# Fitting a nanobody to an acyl carrier protein

How does a binder cover a surface where greasy side chains lie among acidic ones? Burying nonpolar groups is favorable, but taking water away from a carboxylate is costly unless a polar partner replaces it. Our target, an acyl carrier protein from *Clostridium perfringens*, poses this problem across a site made of helices and loops. All structures and binding effects here are computed, not measured.

Target sequence: MNKKEILVEVQNIFKKLGVDYEEFSVLTNNPELDSLMLMSIIVELEVTFDIEIPEEYLNEDFFLSLDNIVDNIFNIMNCQNNED

Starting nanobody (VHH): QVQLQESGGGLVQPGGSLRLSCAASGDTSNVDAVGWYRQAPGHQRELVAVKIGESYIHYTESVKGRFTISRDNARKMVYLQMNSLKPEDTAVYYCNAVEYYSRGGGIVLYDYWGQGTQVTVSS

Computed backbone of the complex, before any changes:
Amino acid sequence: MNKKEILVEVQNIFKKLGVDYEEFSVLTNNPELDSLMLMSIIVELEVTFDIEIPEEYLNEDFFLSLDNIVDNIFNIMNCQNNED
Amino acid sequence: QVQLQESGGGLVQPGGSLRLSCAASGDTSNVDAVGWYRQAPGHQRELVAVKIGESYIHYTESVKGRFTISRDNARKMVYLQMNSLKPEDTAVYYCNAVEYYSRGGGIVLYDYWGQGTQVTVSS
């Protein structure tokens, strides 16, 4: 719904998957972030927020930071789930 | 079931170029992500490049601007174009593919790996 609520759910996804999200960017310097983990994150985001992430959002900046993920999810939800 | 076979490795001088190929066989219709990894002796295998869908591409920092991953779905091929090669790029390079599908009310991810191809960058 709002960005604070989205942030909490994204953090819960990362905890579930064992991804360290605290002081550091999830993406750029995390050696544990491989193809399988990236796909797991994408799938969990789509399921948790009931969205289909458009290809135009899946770019090099999408996973740049936790804030970017939250902002992108917020924008997608407003485009796809804007009836209630 | 997906099987992957790499080719195109070899010996090249610093500053040179190589193009790695990865041929996929079997049913690739559920392959959502492809990638290249490398492993030098005495080191852990590390991510080089990953491509998810049509638009998402990520490179490890040490190869940005020099390496390009691409995918040809019609030919079931994944490529790694490697330019401006350095001695530190010397490693065995592995192709990787990730399948996603839903099964019995759950989500299942599988990954597949090739056998590897040696790249040696030496003067």
């Amino acid at each position: 719904m709002n960005k604070k609520e989205i942030l909490v759910e994204v953090q819960n996804i990362f905890k579930k998957l064992g991804v360290d999200y605290e002081e550091f960017s999830v993406l750029t310097n995390n050696p544990e972030l491989d193809s399988l983990m990236l796909m797991s994150i994408i799938v969990e985001l789509e399921v948790t927020f009931d969205i289909e992430i458009p290809e135009e959002y899946l770019n090099e900046d999408f996973f740049l930071s936790l804030d970017n993920i939250v902002d992108n999810i917020f924008n997608i939800m407003n485009c796809q789930n804007n009836e209630d | 079931q997906v099987q992957l076979q790499e080719s195109g490795g070899g010996l090249v001088q610093p500053g040179g170029s190589l193009r790695l190929s990865c041929a996929a066989s079997g049913d690739t219709s559920n392959v959502d992500a492809v990638g290249w990894y490398r492993q030098a002796p005495g080191h852990q295998r590390e991510l080089v490049a990953v491509k998810i869908g049509e638009s998402y591409i990520h490179y490890t920092e040490s190869v940005k601007g020099r390496f390009t991953i691409s995918r040809d779905n019609a030919r079931k091929m994944v490529y790694l174009q490697m330019n401006s090669l350095k001695p530190e790029d010397t490693a065995v390079y592995y192709c990787n593919a990730v399948e996603y599908y839903s099964r019995g009310g759950g989500i299942v991810l599988y990954d597949y790996w090739g056998q590897g191809t040696q790249v040696t960058v030496s003067s």

Residues are numbered sequentially along each chain, with no antibody scheme. Each variant carries one swap and is compared with the baseline, the best design so far. The first baseline is the starting nanobody, which cannot be placed on the target with confidence.

## 1. Y110E

Y110E in the binder's CDR3: predicted binding is far up on the baseline. The nanobody now settles into a pose, yet its new E110 makes no lasting contact with the target. The contacts do not explain the gain, which may be an indirect effect on the loop. Y110E joins the baseline.

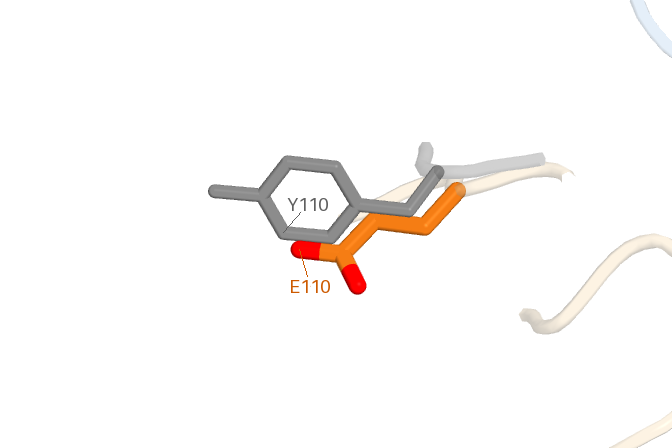
Y110E, with no target residue near enough to draw; close-ups show the old side chain in gray, the new one in orange and target residues in blue. Dashes in these pictures mark polar contacts in a single prediction; the discussion ignores those that don't recur across predictions.

## 2. Y56V

Judged against the baseline, the Y56V variant's modelled hold on the target is far looser. In CDR2, the tyrosine rests against target L58, E60 and F63 and forms a backbone-to-backbone hydrogen bond with L58. With valine, no reliable pose remains. A short side chain branched at its beta carbon probably cannot reach across this loop.

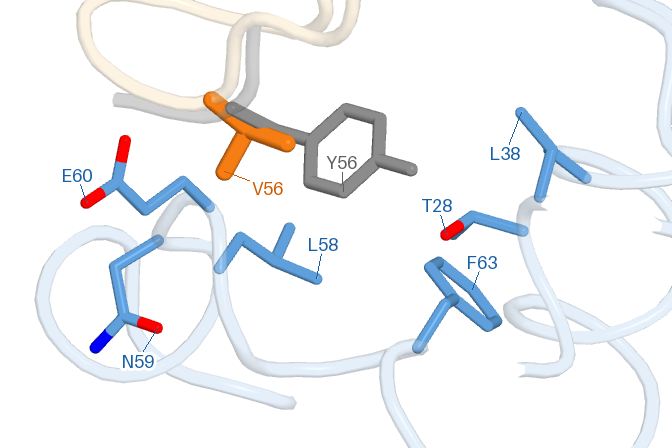
Y56V laid onto the earlier design's pose, near target L38, L58, N59, E60 and F63.

## 3. E54N

With E54N, binding to the target drops, per the model. Both residues at this CDR2 position hydrogen-bond through the backbone to target E55, and binder Y56 even gains contact with target L38. Removing a negative charge near an acidic residue might sound helpful, and these contacts leave the loss unexplained. E54 stays.

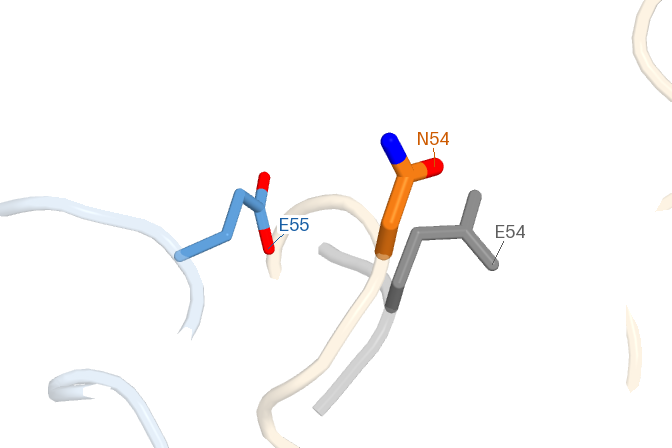
E54N beside target E55.

## 4. L109H

Summary for L109H: a large predicted setback. The CDR3 leucine lies against M39, S40 and V43 on a target helix, and histidine leaves the nanobody without a dependable pose. A flat, polar ring is likely a poor substitute on this mostly nonpolar surface.

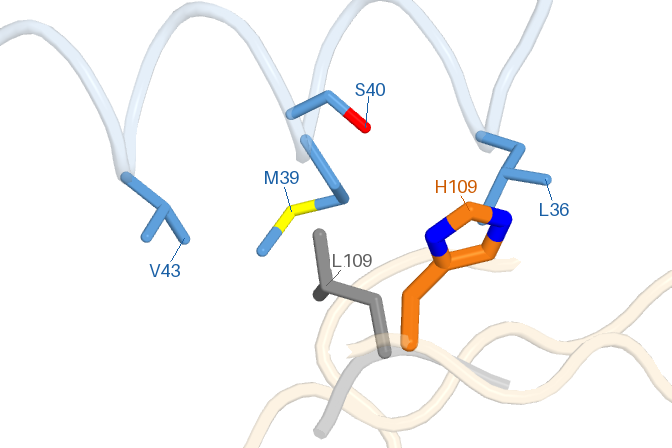
L109H laid onto the earlier design's pose, near target L36, M39, S40 and V43.

## 5. Y100R

Y100R on the binder: predicted binding is up on the baseline. Arginine keeps the CDR3 tyrosine's contacts with target M39 and V43 and adds a salt bridge to target E46. Its hydrocarbon stem can cover nonpolar groups while its charged tip meets the carboxylate, which plausibly explains the gain.

Elsewhere, binder E54, Y56 and L109 gain packing against target E55, L38 and L36, respectively. The baseline is now Y110E+Y100R.

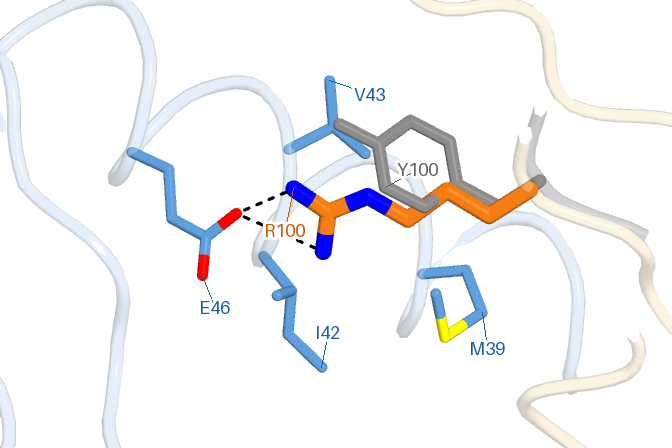
Y100R with target M39, I42, V43 and E46.

## 6. I52V

The I52V variant's computed grip is looser than the baseline's. The CDR2 isoleucine nestles among target L38, M39 and I42, whereas valine only grazes the last two. Binder V50 picks up L38, apparently without making up the difference. One missing carbon seems to leave this hydrophobic patch underfilled.

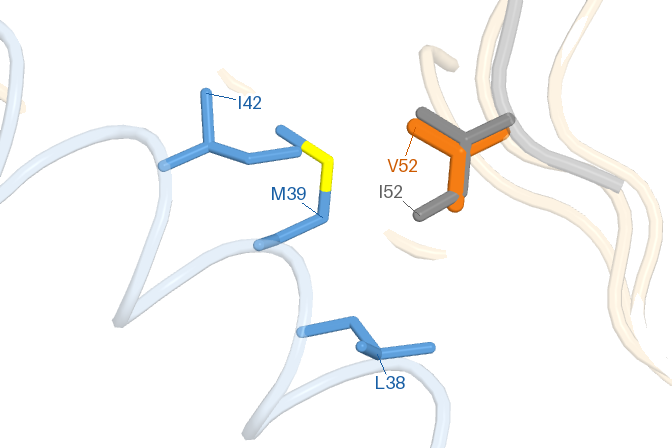
I52V with target L38, M39 and I42.

## 7. Y56T

With Y56T, modelled binding drops sharply. In the current baseline, the tyrosine contacts target L38, N59 and F63 and keeps its backbone bond to L58. Threonine, like valine, yields no trustworthy pose. Both are short and beta-branched, which suggests a problem of shape that a hydroxyl cannot repair.

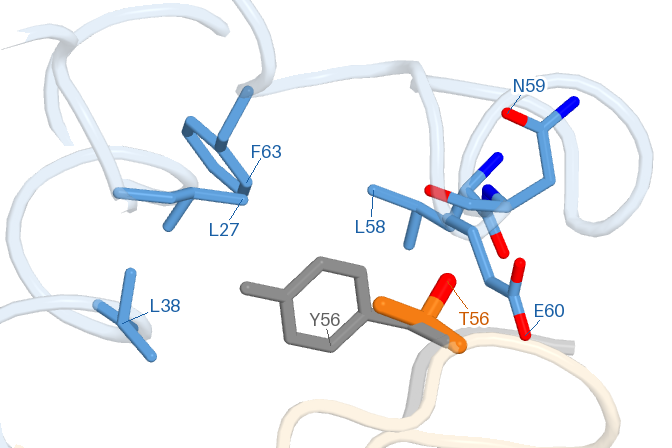
Y56T laid onto the earlier design's pose, near target L38, L58, N59, E60 and F63.

## 8. L109Y

L109Y amounts to a large predicted setback. The leucine now touches target L36, M39, S40 and V43, and with tyrosine the pose becomes uncertain. Taken with histidine, this suggests that the spot accommodates rigid rings poorly.

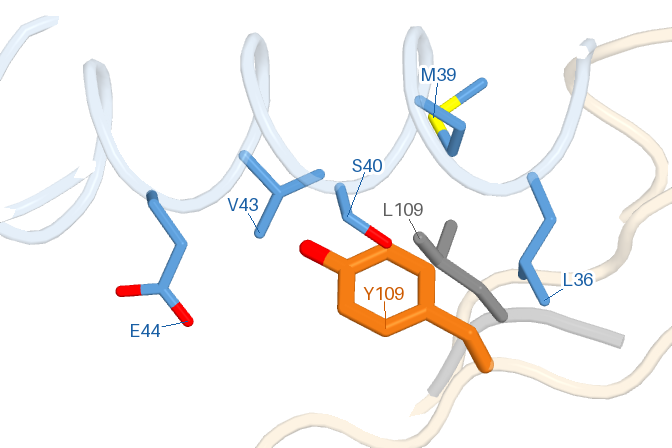
L109Y with target L36, M39, S40, V43 and E44.

## 9. L109M

L109M on the binder: predicted binding is down on the baseline. Methionine preserves the pose and reaches target M39, S40 and V43, but not L36. Binder S55 gains a hydrogen bond to target E55, while binder E54 and Y56 lose their packing against target E55 and L38. A flexible nonpolar chain seems more acceptable than a ring, though leucine's branched end probably fits better. L109 stays.

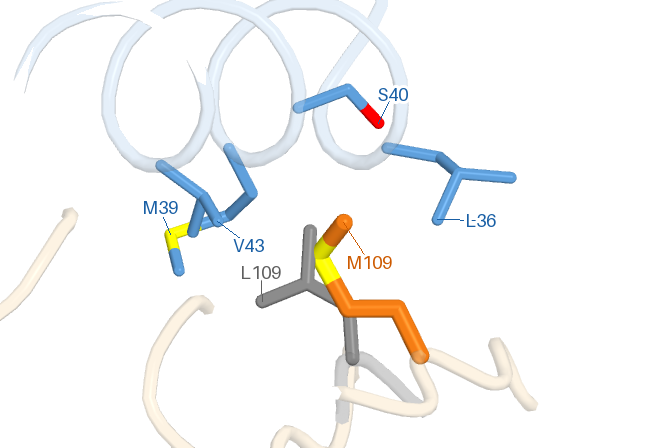
L109M with target L36, M39, S40 and V43.

## 10. I57L

Against the baseline, the I57L variant's predicted hold is neither firmer nor looser. Either side chain at this CDR2 position merely brushes target E60, so moving the branch presumably changes little at the interface. The swap is not kept.

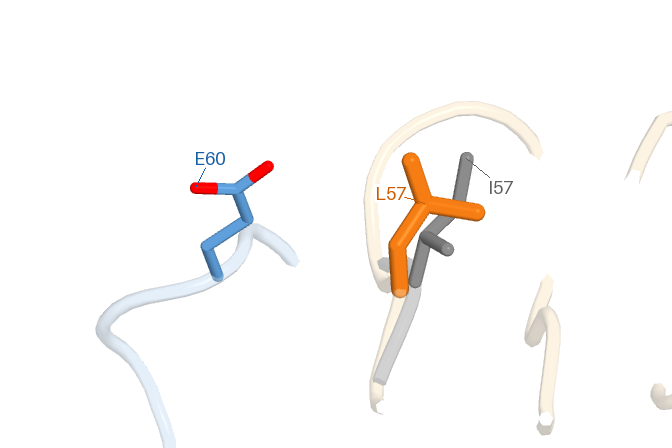
I57L beside target E60.

## 11. S55E

With S55E, binding falls steeply, per the model. The CDR2 serine makes a backbone hydrogen bond to target E55 and sits against target N59. The glutamate has no stable contact, and the nanobody adopts a different pose. Extra bulk, repulsion from the target's E55, or both may be responsible.

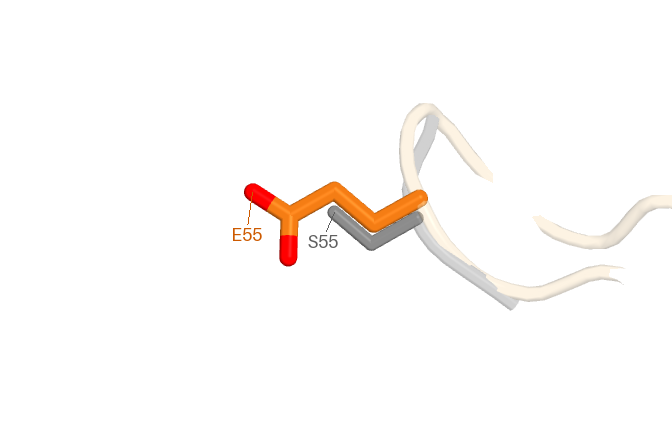
S55E, with the old binder laid onto the new pose and no target residue near enough to draw.

## 12. H58Y

Summary for H58Y: a neutral change in the prediction. The CDR2 histidine has no consistent partner in this comparison, while tyrosine reaches target T28. However, binder V50 loses target S35, and binder Y56 loses target L38. The gain and losses may cancel, and H58 stays.

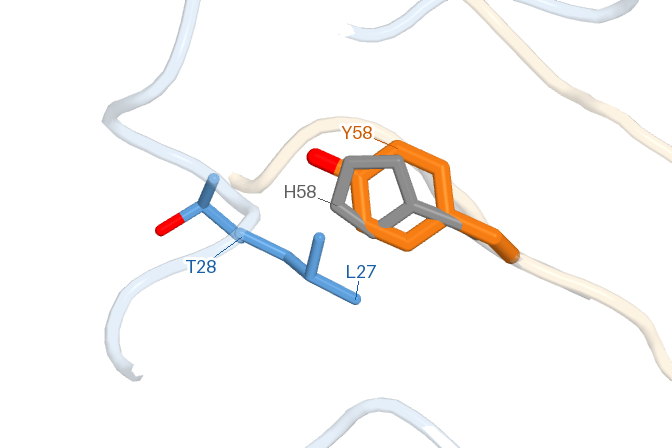
H58Y with target L27 and T28.

## 13. A33T

A33T on the binder: predicted binding is level with the baseline. In CDR1, alanine touches target M39. Threonine touches both M39 and S35, while binder Y56 loses target L38. The wider reach brings no apparent net benefit, and the baseline stands.

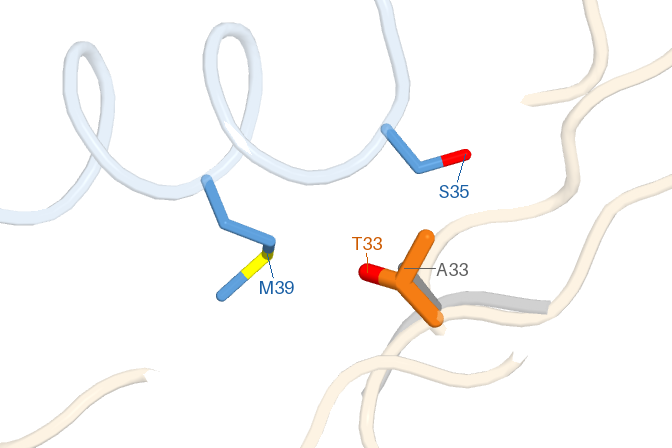
A33T with target S35 and M39.

## 14. I57T

The I57T variant's computed hold is about as firm as the baseline's. Threonine skims target E60 just as isoleucine does, and binder Y56 again loses target L38. Since both polar and nonpolar replacements are tolerated, side chain 57 probably contributes little. The swap is not carried forward.

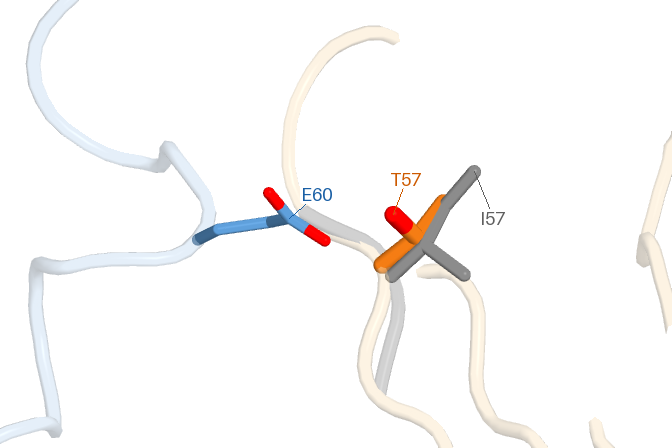
I57T beside target E60.

## 15. Y56L

With Y56L, modelled binding holds steady. Leucine keeps the backbone bond to target L58 and the contacts with N59 and F63, trading L38 for packing on L58 and E60. Binder H58 also gains a hydrogen bond to target E60.

An aromatic ring is therefore not required here. Unlike valine and threonine, leucine carries its bulk farther from the backbone, which may be what the target loop needs. With no gain, Y56 stays.

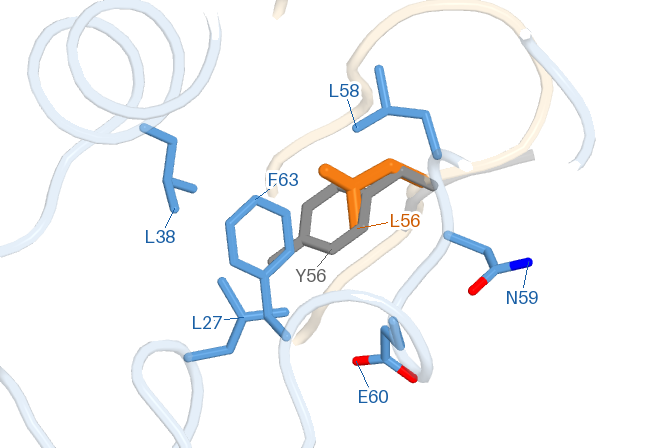
Y56L with target L38, L58, N59, E60 and F63.

## 16. R100L

Summary for R100L: a predicted setback. Leucine still covers target M39 and V43 but cannot form the salt bridge with E46. Tyrosine and leucine both supply the packing and both fall short of arginine, supporting the inference that the charge pair matters. R100 stays.

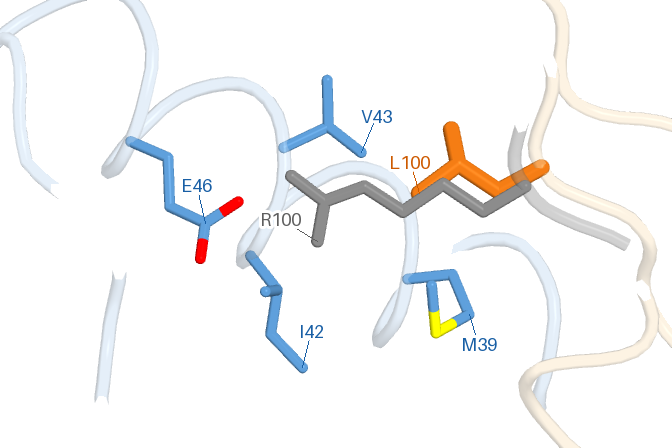
R100L with target M39, I42, V43 and E46.

## 17. A33S

A33S on the binder: predicted binding is up on the baseline. Serine touches target M39 as alanine does, and binder Y56 loses target L38, so the contacts offer no explanation. A small hydroxyl may help locally, with threonine's extra methyl offsetting that benefit, but this is conjecture. A33S is kept.

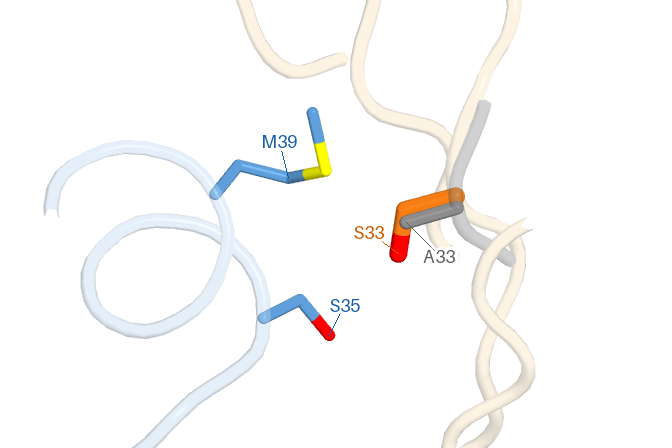
A33S with target S35 and M39.

## What this target wants from a binder

The best design is Y110E+Y100R+A33S. It is predicted to bind far better than the starting nanobody, with moderate confidence in the modelled interface.

Final sequence: QVQLQESGGGLVQPGGSLRLSCAASGDTSNVDSVGWYRQAPGHQRELVAVKIGESYIHYTESVKGRFTISRDNARKMVYLQMNSLKPEDTAVYYCNAVERYSRGGGIVLEDYWGQGTQVTVSS

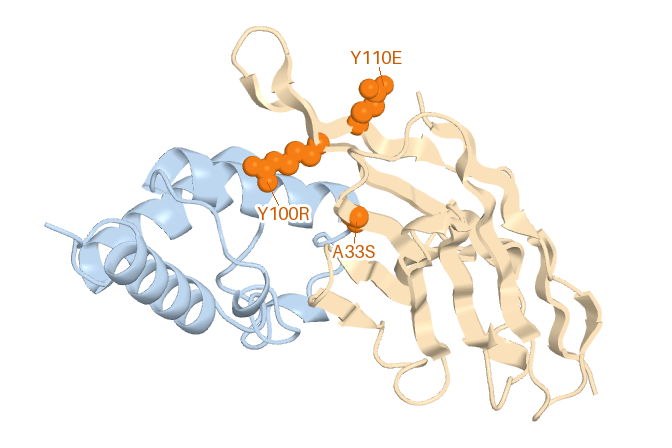
The final complex, with the target in pale blue, the binder in pale orange and side chains that differ from the start as orange spheres.

The predictions favor close aliphatic packing on the target's helical patch from L36 to V43, centered on M39. Isoleucine suits binder position 52 and leucine suits 109. At 100, they favor arginine, which continues that packing and pairs with target E46.

Against the target loop from L58 to F63, they favor tyrosine or leucine at binder position 56, with its backbone bond to target L58. Binder E54 and S55, which bond to target E55, are best retained. Serine at 33 and glutamate at 110 are also favored, for reasons the contacts do not reveal.

Binder Y37 and N96 hydrogen-bond to target S35, and V98 and I107 add packing, but these positions are untested. Positions 57 and 58 tolerate the swaps tried.

The predictions argue against short beta-branched residues at 56, rings at 109 and glutamate at 55. Smaller penalties come with valine at 52, asparagine at 54, methionine at 109 and loss of the positive charge at 100.